# Interface mutations in a nanobody designed against a Chloroflexota heme-binding protein

The starting design was a 118-residue nanobody (VHH), modelled against a patch of helices and adjoining loops on its target, a heme-binding protein from Chloroflexota. All structures and binding outcomes described here were computed, and none was measured.

Target sequence: MATLTLAEAETILAAAKAKVFEMGAKMSVSVVDPRGDLIGMFRTDGAPWRTPAISRAKAVSSACFGRPSGELTDNAMSPVFRGMMAMEGGHMIPGQGALPVYRDGELVGAVGGSGGTAQQDEDSAQAGIDAVGLKTSA

Starting nanobody sequence: EVQLVESGGGLVQPGGSLTLSCAASGFTFSDSLMAWYRQAPGKKRELVAGVAPKGRTAYMDSVKGRFTISRDNAKNSVYLQMNSLRAEDTAVYYCAANDLRVSGFDYWGQGTLVTVSS

The predicted pose of the binder on its target:
Amino acid sequence: MATLTLAEAETILAAAKAKVFEMGAKMSVSVVDPRGDLIGMFRTDGAPWRTPAISRAKAVSSACFGRPSGELTDNAMSPVFRGMMAMEGGHMIPGQGALPVYRDGELVGAVGGSGGTAQQDEDSAQAGIDAVGLKTSA
Amino acid sequence: EVQLVESGGGLVQPGGSLTLSCAASGFTFSDSLMAWYRQAPGKKRELVAGVAPKGRTAYMDSVKGRFTISRDNAKNSVYLQMNSLRAEDTAVYYCAANDLRVSGFDYWGQGTLVTVSS
Repeated sequence: MATLTLAEAETILAAAKAKVFEMGAKMSVSVVDPRGDLIGMFRTDGAPWRTPAISRAKAVSSACFGRPSGELTDNAMSPVFRGMMAMEGGHMIPGQGALPVYRDGELVGAVGGSGGTAQQDEDSAQAGIDAVGLKTSA
Repeated sequence: EVQLVESGGGLVQPGGSLTLSCAASGFTFSDSLMAWYRQAPGKKRELVAGVAPKGRTAYMDSVKGRFTISRDNAKNSVYLQMNSLRAEDTAVYYCAANDLRVSGFDYWGQGTLVTVSS
């Protein structure tokens, strides 16, 4: 089973944190495996109270679909999609801020941010993924 | 034309097992969220289980540990393995899909009847 290692997740989080500080944002960033299970996260001092949960939930959505979470926003209106979100108990949230992570065409996890603008959230994930030399598409 | 065709329903004794299948066509199955719903007589249709494109699953509480949803993207098919069946599982089971290319819209199959009875 191919997945991000803890060492890779730590590198992702360190680079994402540096990007968050560069942008002057107060955010949380989460890294999940291909199943959507949490590997690691950080919450900056002063990040709003919901950002840890939201960063993880966006990353889960990205892992579940293998796509940027922003591409899922319109589908959240469907009864089937909403039913799945409800069964997940708030642990799968569509919306911009998370990116899938691919190694050699295979999904190995996802990274999601919350607390900045939607673009800042996604940029922090991108910065982390770049730092481990992996891609955001197959 | 989108089609979802369920099969595998039938009569089974309590404690028994059945496997439901749903063959899908007419949309990009590998990008779709797939689900099983059921509707017992006089009841609202309810979500039983779902499986995301990359394999993450979720289940209603009453079926956890007894039912397993799975998908085979090569065969454009989704399955529901139902074990330890109870009379309360009697219902018409529907396959449903959310196609990423058609926002806000779901496709539904015609249903397959499962009867759990002595």

Residues were numbered sequentially along each chain, without an antibody scheme. In CDR1, the nanobody's Leu33 lay against a hydrophobic cluster of target Phe65, Val80, Phe81 and Met84. CDR2 covered target Cys64, with its Arg56 forming a salt bridge to target Glu88. In CDR3, Asn98 and Asp106 made hydrogen bonds around target Ser78, while framework residues Leu47 and Trp108 rested on target Met87 and Val80, respectively. Mutations were made only in the nanobody, and each variant was built from and compared with the best design so far, termed the reference.

1. For the N98L variant, predicted affinity fell relative to the reference. Asn98 had hydrogen-bonded to target Asn75 and Ser78. Leucine touched both but had no polar group to offer them, and the nanobody's Asp99 also lost its backbone bond to Asn75. The starting design remained the reference.

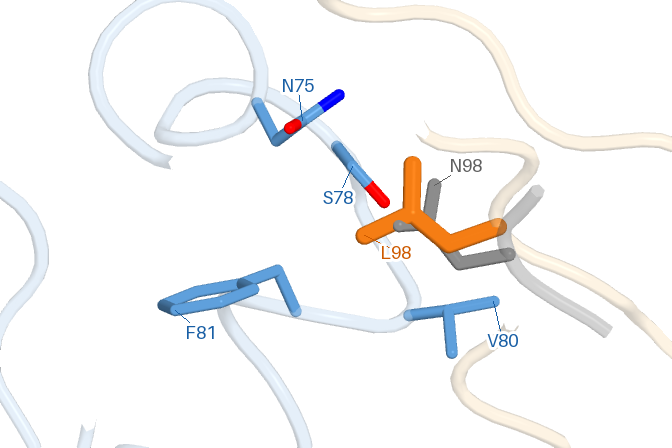
N98L, with the old side chain in gray, the new one in orange, and target Asn75, Ser78, Val80 and Phe81 in blue. Here and below, any dashes link polar atoms that lie close in one sampled model; a bond that most other predictions lack is treated as absent in the text.

2. Together, K54M and A58S in CDR2 pushed predicted binding upward. Met54 kept the lysine's backbone bond to target Cys64 and its largely nonpolar contacts, including Phe65 and Leu107, and also reached Ala63. Ser58 stayed against target Met84 and Met87 while adding a hydrogen bond to Glu88. Either could have been responsible, and both were carried forward.

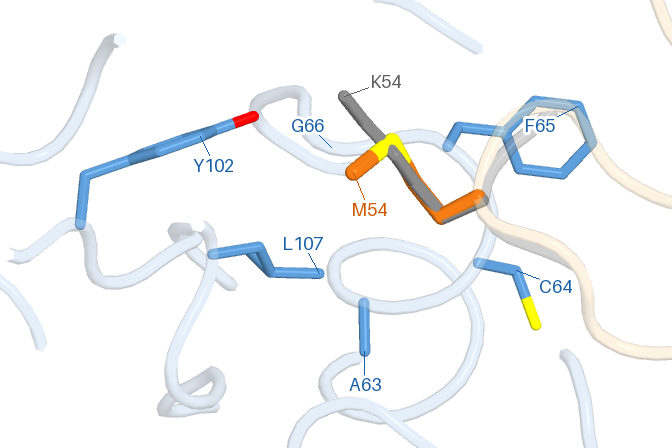
K54M beside target Ala63, Cys64, Phe65, Gly66, Tyr102 and Leu107.

3. When L33I and L100Y were introduced, modelled binding weakened. Ile33 met the same hydrophobic cluster as leucine. In CDR3, Tyr100 retained target Phe65 and Leu72 but exchanged contact with Asn75 for packing and a hydrogen bond with Arg67, while the nanobody's Trp108 left target Val80. The new bond apparently did not offset the other changes, and the pair was discarded.

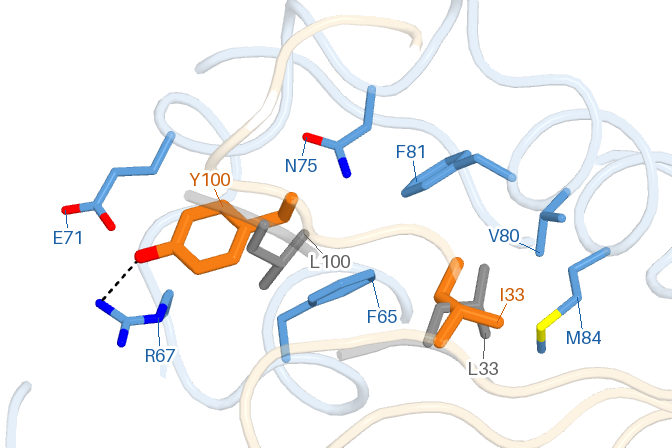
L33I and L100Y among target residues including Phe65, Arg67, Asn75 and Phe81.

4. With L33I alone, predicted affinity also fell, so the reference kept leucine. Position 33 had the same partners, but contacts shifted around it: the nanobody's Tyr37 lost target Val80, its Ser58 lost Met84, and its Ala52 moved from Cys64 to Phe65 and Met84. Branching closer to the backbone may have made isoleucine a poorer fit.

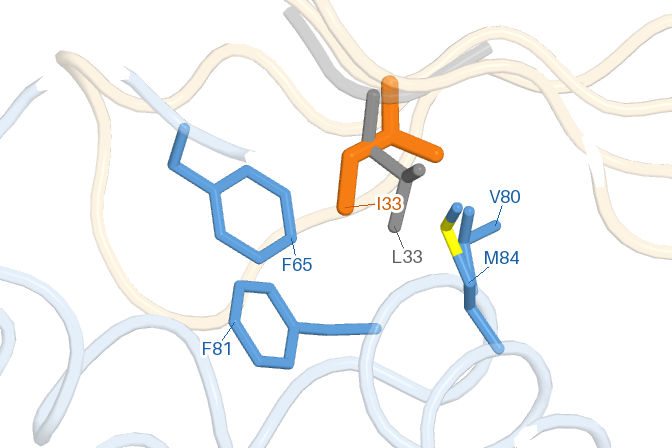
L33I against target Phe65, Val80, Phe81 and Met84.

5. N98A moved computed binding downward and was not retained. Alanine still touched target Val80 but gave up the hydrogen bonds to Asn75 and Ser78, although new bonds formed elsewhere in CDR3. Since both small and larger nonpolar replacements had fared worse, the polar amide probably mattered more than size.

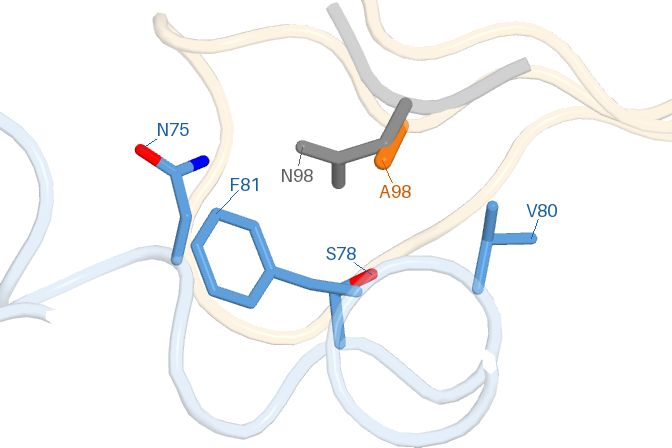
N98A near target Asn75, Ser78, Val80 and Phe81.

6. On introduction of D106N, predicted binding weakened greatly, and aspartate was kept. Asp106 had hydrogen-bonded to target Ser78 and the backbone of Val80, whereas asparagine merely lay against Pro79 and Val80. The nanobody's Trp108 also lost Val80. These target residues marked the start of a helix, where exposed backbone NH groups commonly favor a negative charge, which may explain why a similarly shaped neutral side chain did not suffice.

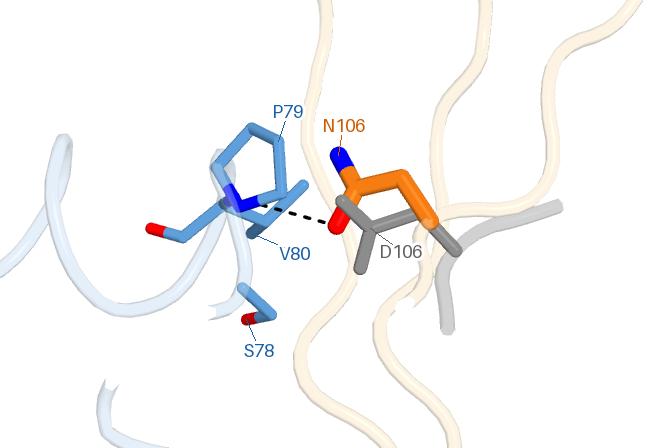
D106N beside target Ser78, Pro79 and Val80.

7. For S103P, predicted affinity rose, and the variant became the reference. Serine at this CDR3 position had touched target Asp74, and proline reached Asn75 as well, although the nanobody's Asp99 lost its backbone bond to that residue. Extra packing or a stiffer loop may have helped in this particular background.

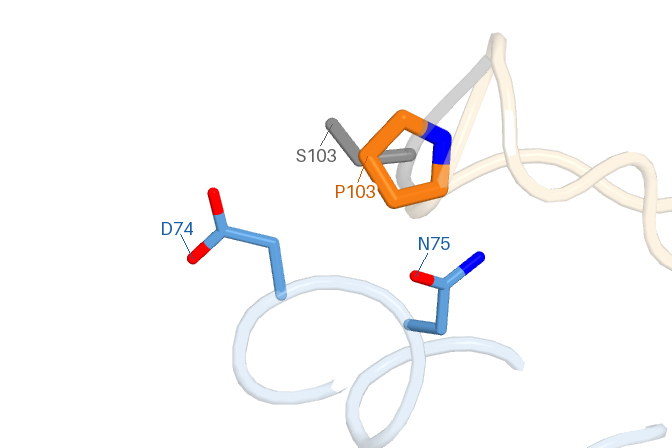
S103P next to target Asp74 and Asn75.

8. T57K left modelled binding essentially where it was and was not adopted. Thr57 in CDR2 had only grazed target Met84 and Glu88, and lysine scarcely reached Glu88, forming no salt bridge despite its opposite charge. The nanobody's Asp99 regained its bond to target Asn75 without evident benefit.

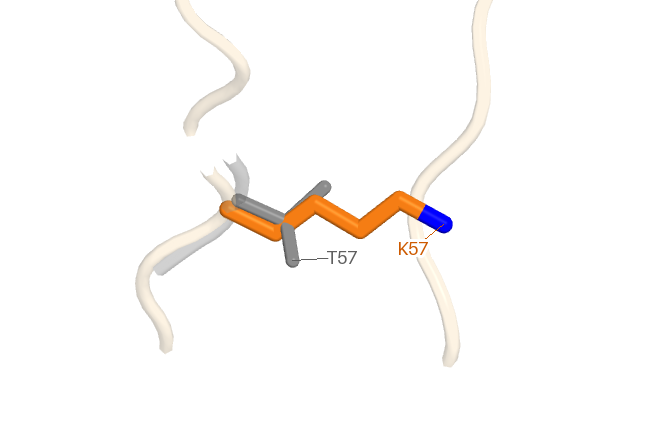
T57K, with no target residue near enough to be drawn.

9. When L33V and D106E were combined, predicted binding weakened sharply, and neither was kept. The nanobody could not be placed reliably on the target, so its new contacts were unknown. Valine shortened the side chain facing the hydrophobic cluster, and glutamate lengthened the one bonded to target Ser78, but their effects could not be separated.

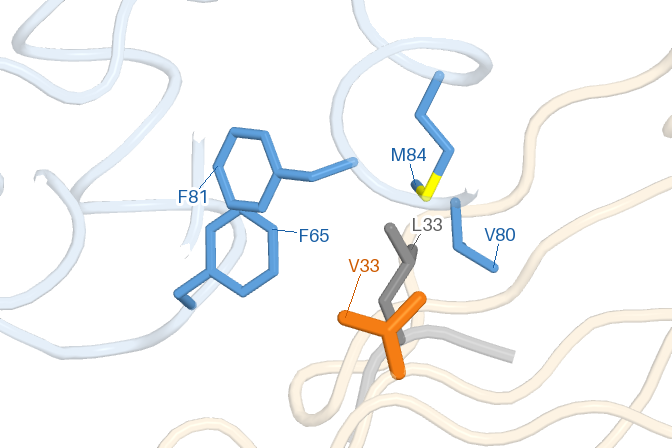
L33V with target Phe65, Val80, Phe81 and Met84.

10. For the P53S variant, computed affinity rose above that of the reference. Pro53 in CDR2 had rested on target Phe65. Serine instead hydrogen-bonded to the backbone of target Cys64, while the neighbouring nanobody residue Ala52 picked up Phe65. The loop thus appeared to gain a polar anchor while still covering the aromatic ring, and Ser53 was carried forward.

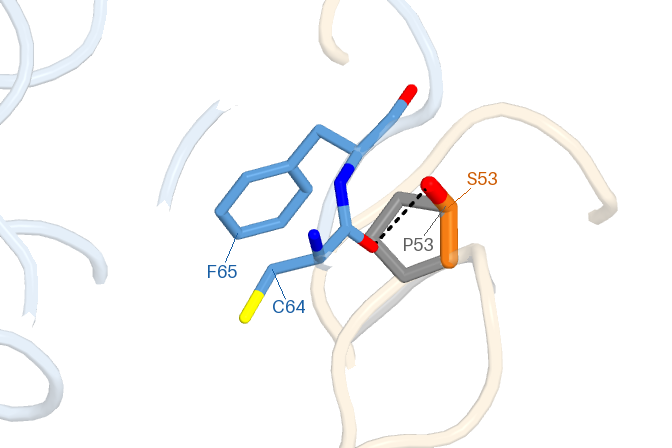
P53S beside target Cys64 and Phe65.

11. S53P with M54R drove predicted binding far downward, leaving the reference unchanged. Proline returned to target Phe65 at the expense of the serine's hydrogen bond. Arg54 retained only target Leu107, losing the backbone bond to Cys64 and the packing from Ala63 to Gly66. Much of the hold of CDR2 on this segment was gone, although arginine's own share was not isolated.

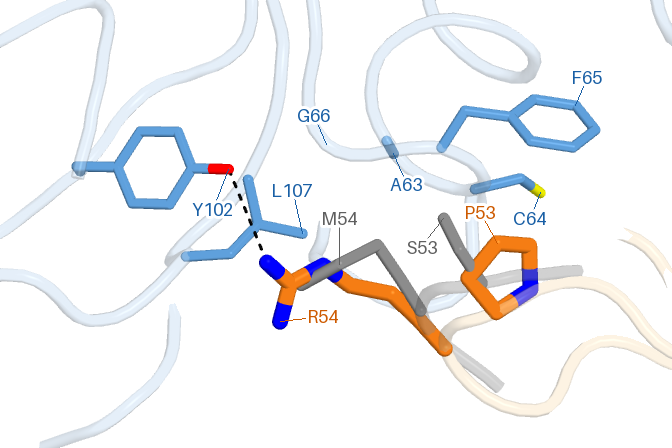
S53P and M54R near target Ala63 to Gly66, Tyr102 and Leu107.

12. Once L33F was introduced, modelled binding became much weaker, and the mutation was dropped. Phenylalanine touched target Phe65, Val80 and Met84 but no longer Phe81, and the nanobody's Arg56 lost target Val60. Taken with the isoleucine result, this suggested that the cluster selected for leucine's shape as well as its hydrophobicity.

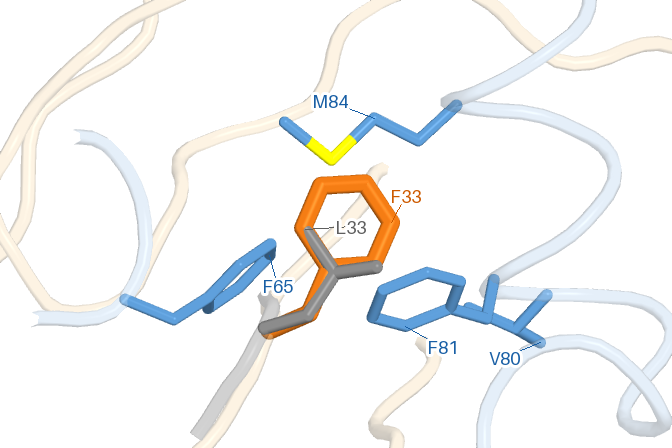
L33F against target Phe65, Val80, Phe81 and Met84.

13. For the reversion P103S, predicted affinity stayed about level, and the reference kept proline. Serine lost contact with target Asn75, while the backbone of the nanobody's Asp99 bonded to it again. Proline's earlier advantage was therefore not evident once Ser53 was present, a difference the contacts did not explain.

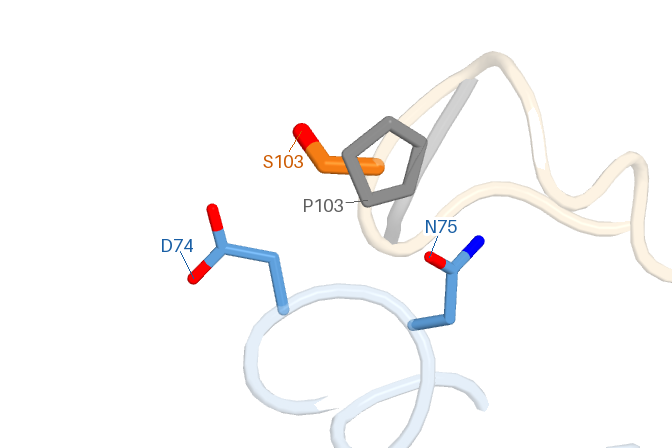
P103S next to target Asp74 and Asn75.

14. D106M sent computed binding steeply downward and was discarded. Methionine lay against target Pro79 and Val80 without the aspartate's hydrogen bonds. The nanobody's Asn98 also lost its bond to target Ser78, and its Trp108 lost Val80, suggesting that Asp106 helped to seat nearby side chains.

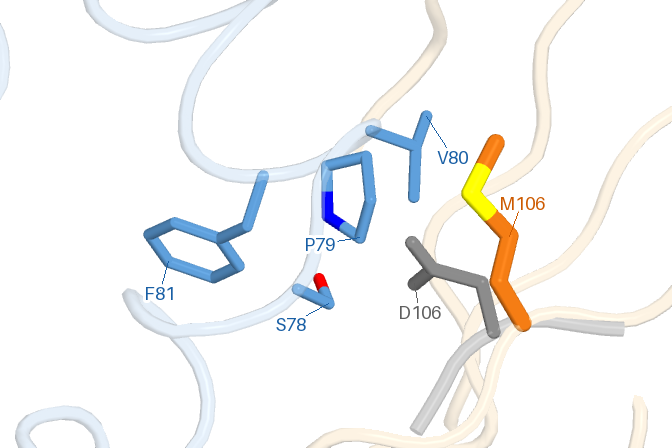
D106M beside target Ser78, Pro79, Val80 and Phe81.

15. When S53L was introduced, predicted binding weakened markedly, so serine stayed. Leucine traded the hydrogen bond to target Cys64 for contact with Phe65, and the nanobody's Met54 came away from target Ala63, Phe65 and Gly66. Besides lacking a hydroxyl, the bulkier side chain probably displaced its neighbour.

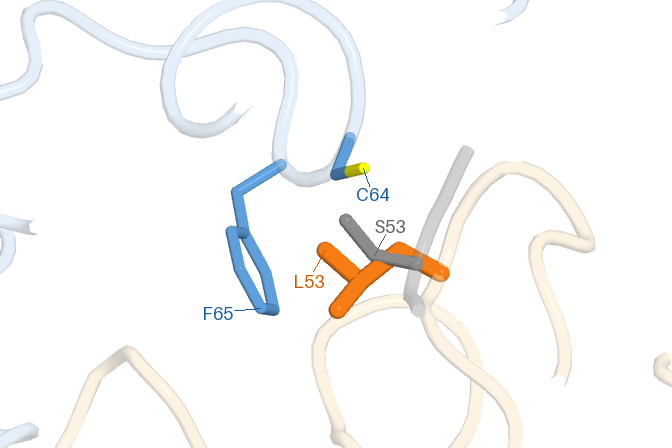
S53L near target Cys64 and Phe65.

16. For the variant carrying D31N and N98F, predicted affinity fell far below that of the reference, and both mutations were rejected. Asp31 in CDR1 had formed a salt bridge with target Arg67, and Asn98 had bonded to target Asn75 and Ser78. The mutations removed the charge and the amide involved, but no dependable model of the complex emerged, and neither could be singled out.

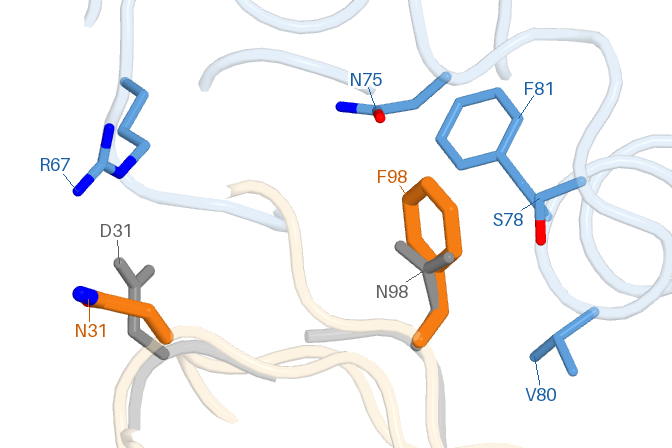
D31N and N98F with target Arg67, Asn75, Ser78, Val80 and Phe81.

17. D106L pushed modelled binding strongly downward and was not kept. Like asparagine and methionine, leucine touched target Pro79 and Val80 without bonding to Ser78 or the Val80 backbone, and the nanobody's Trp108 again lost its contact. The repeated pattern pointed to the missing carboxylate as the likely cause.

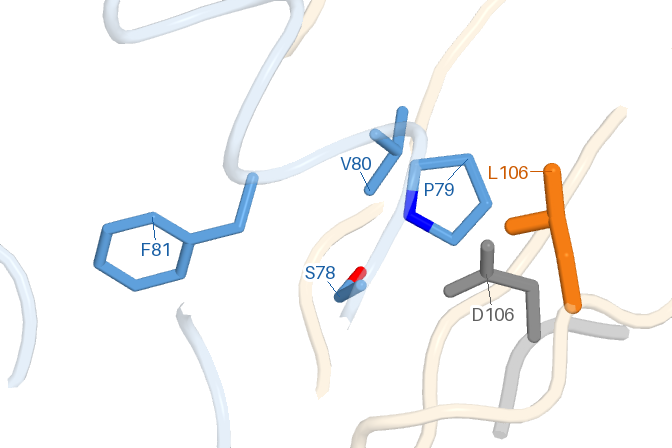
D106L beside target Ser78, Pro79, Val80 and Phe81.

The best design overall was variant 10, which carried P53S, K54M, A58S and S103P. It was predicted to bind far better than the starting nanobody, and its interface was modelled with confidence.

Final nanobody sequence: EVQLVESGGGLVQPGGSLTLSCAASGFTFSDSLMAWYRQAPGKKRELVAGVASMGRTSYMDSVKGRFTISRDNAKNSVYLQMNSLRAEDTAVYYCAANDLRVPGFDYWGQGTLVTVSS

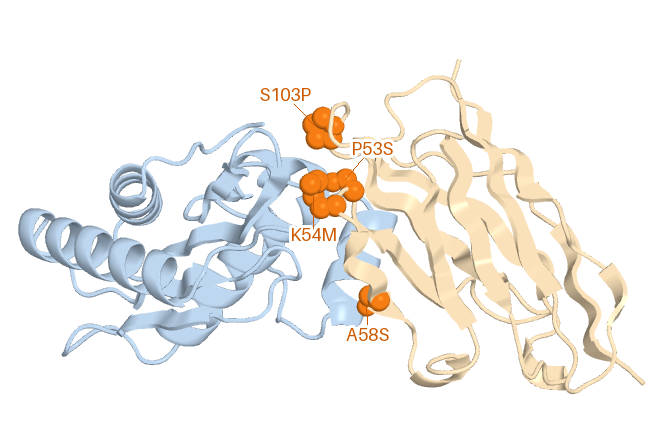
The final complex, with the target in pale blue, the nanobody in pale orange, and the side chains introduced by P53S, K54M, A58S and S103P as orange spheres.

Overall, the predictions favored a binder with a well-fitted hydrophobic centre flanked by polar anchors. Leucine at position 33 suited target Phe65, Val80, Phe81 and Met84. On one side, aspartate at 106 bonded to target Ser78 and the Val80 backbone, and asparagine at 98 linked target Asn75 and Ser78. On the other, a small hydroxyl side chain at 53 and the backbone of 54 held target Cys64. The nanobody's Met54 and Ser58 were favored as a pair, though the serine's bond to target Glu88 did not persist in the final model. Proline at 103 helped only in one background, and position 57 tolerated lysine. The predictions argued against neutral replacements at 106, nonpolar ones at 98 or 53, and isoleucine or phenylalanine at 33. At the polar anchors, hydrophobic contact did not make up for lost hydrogen bonds.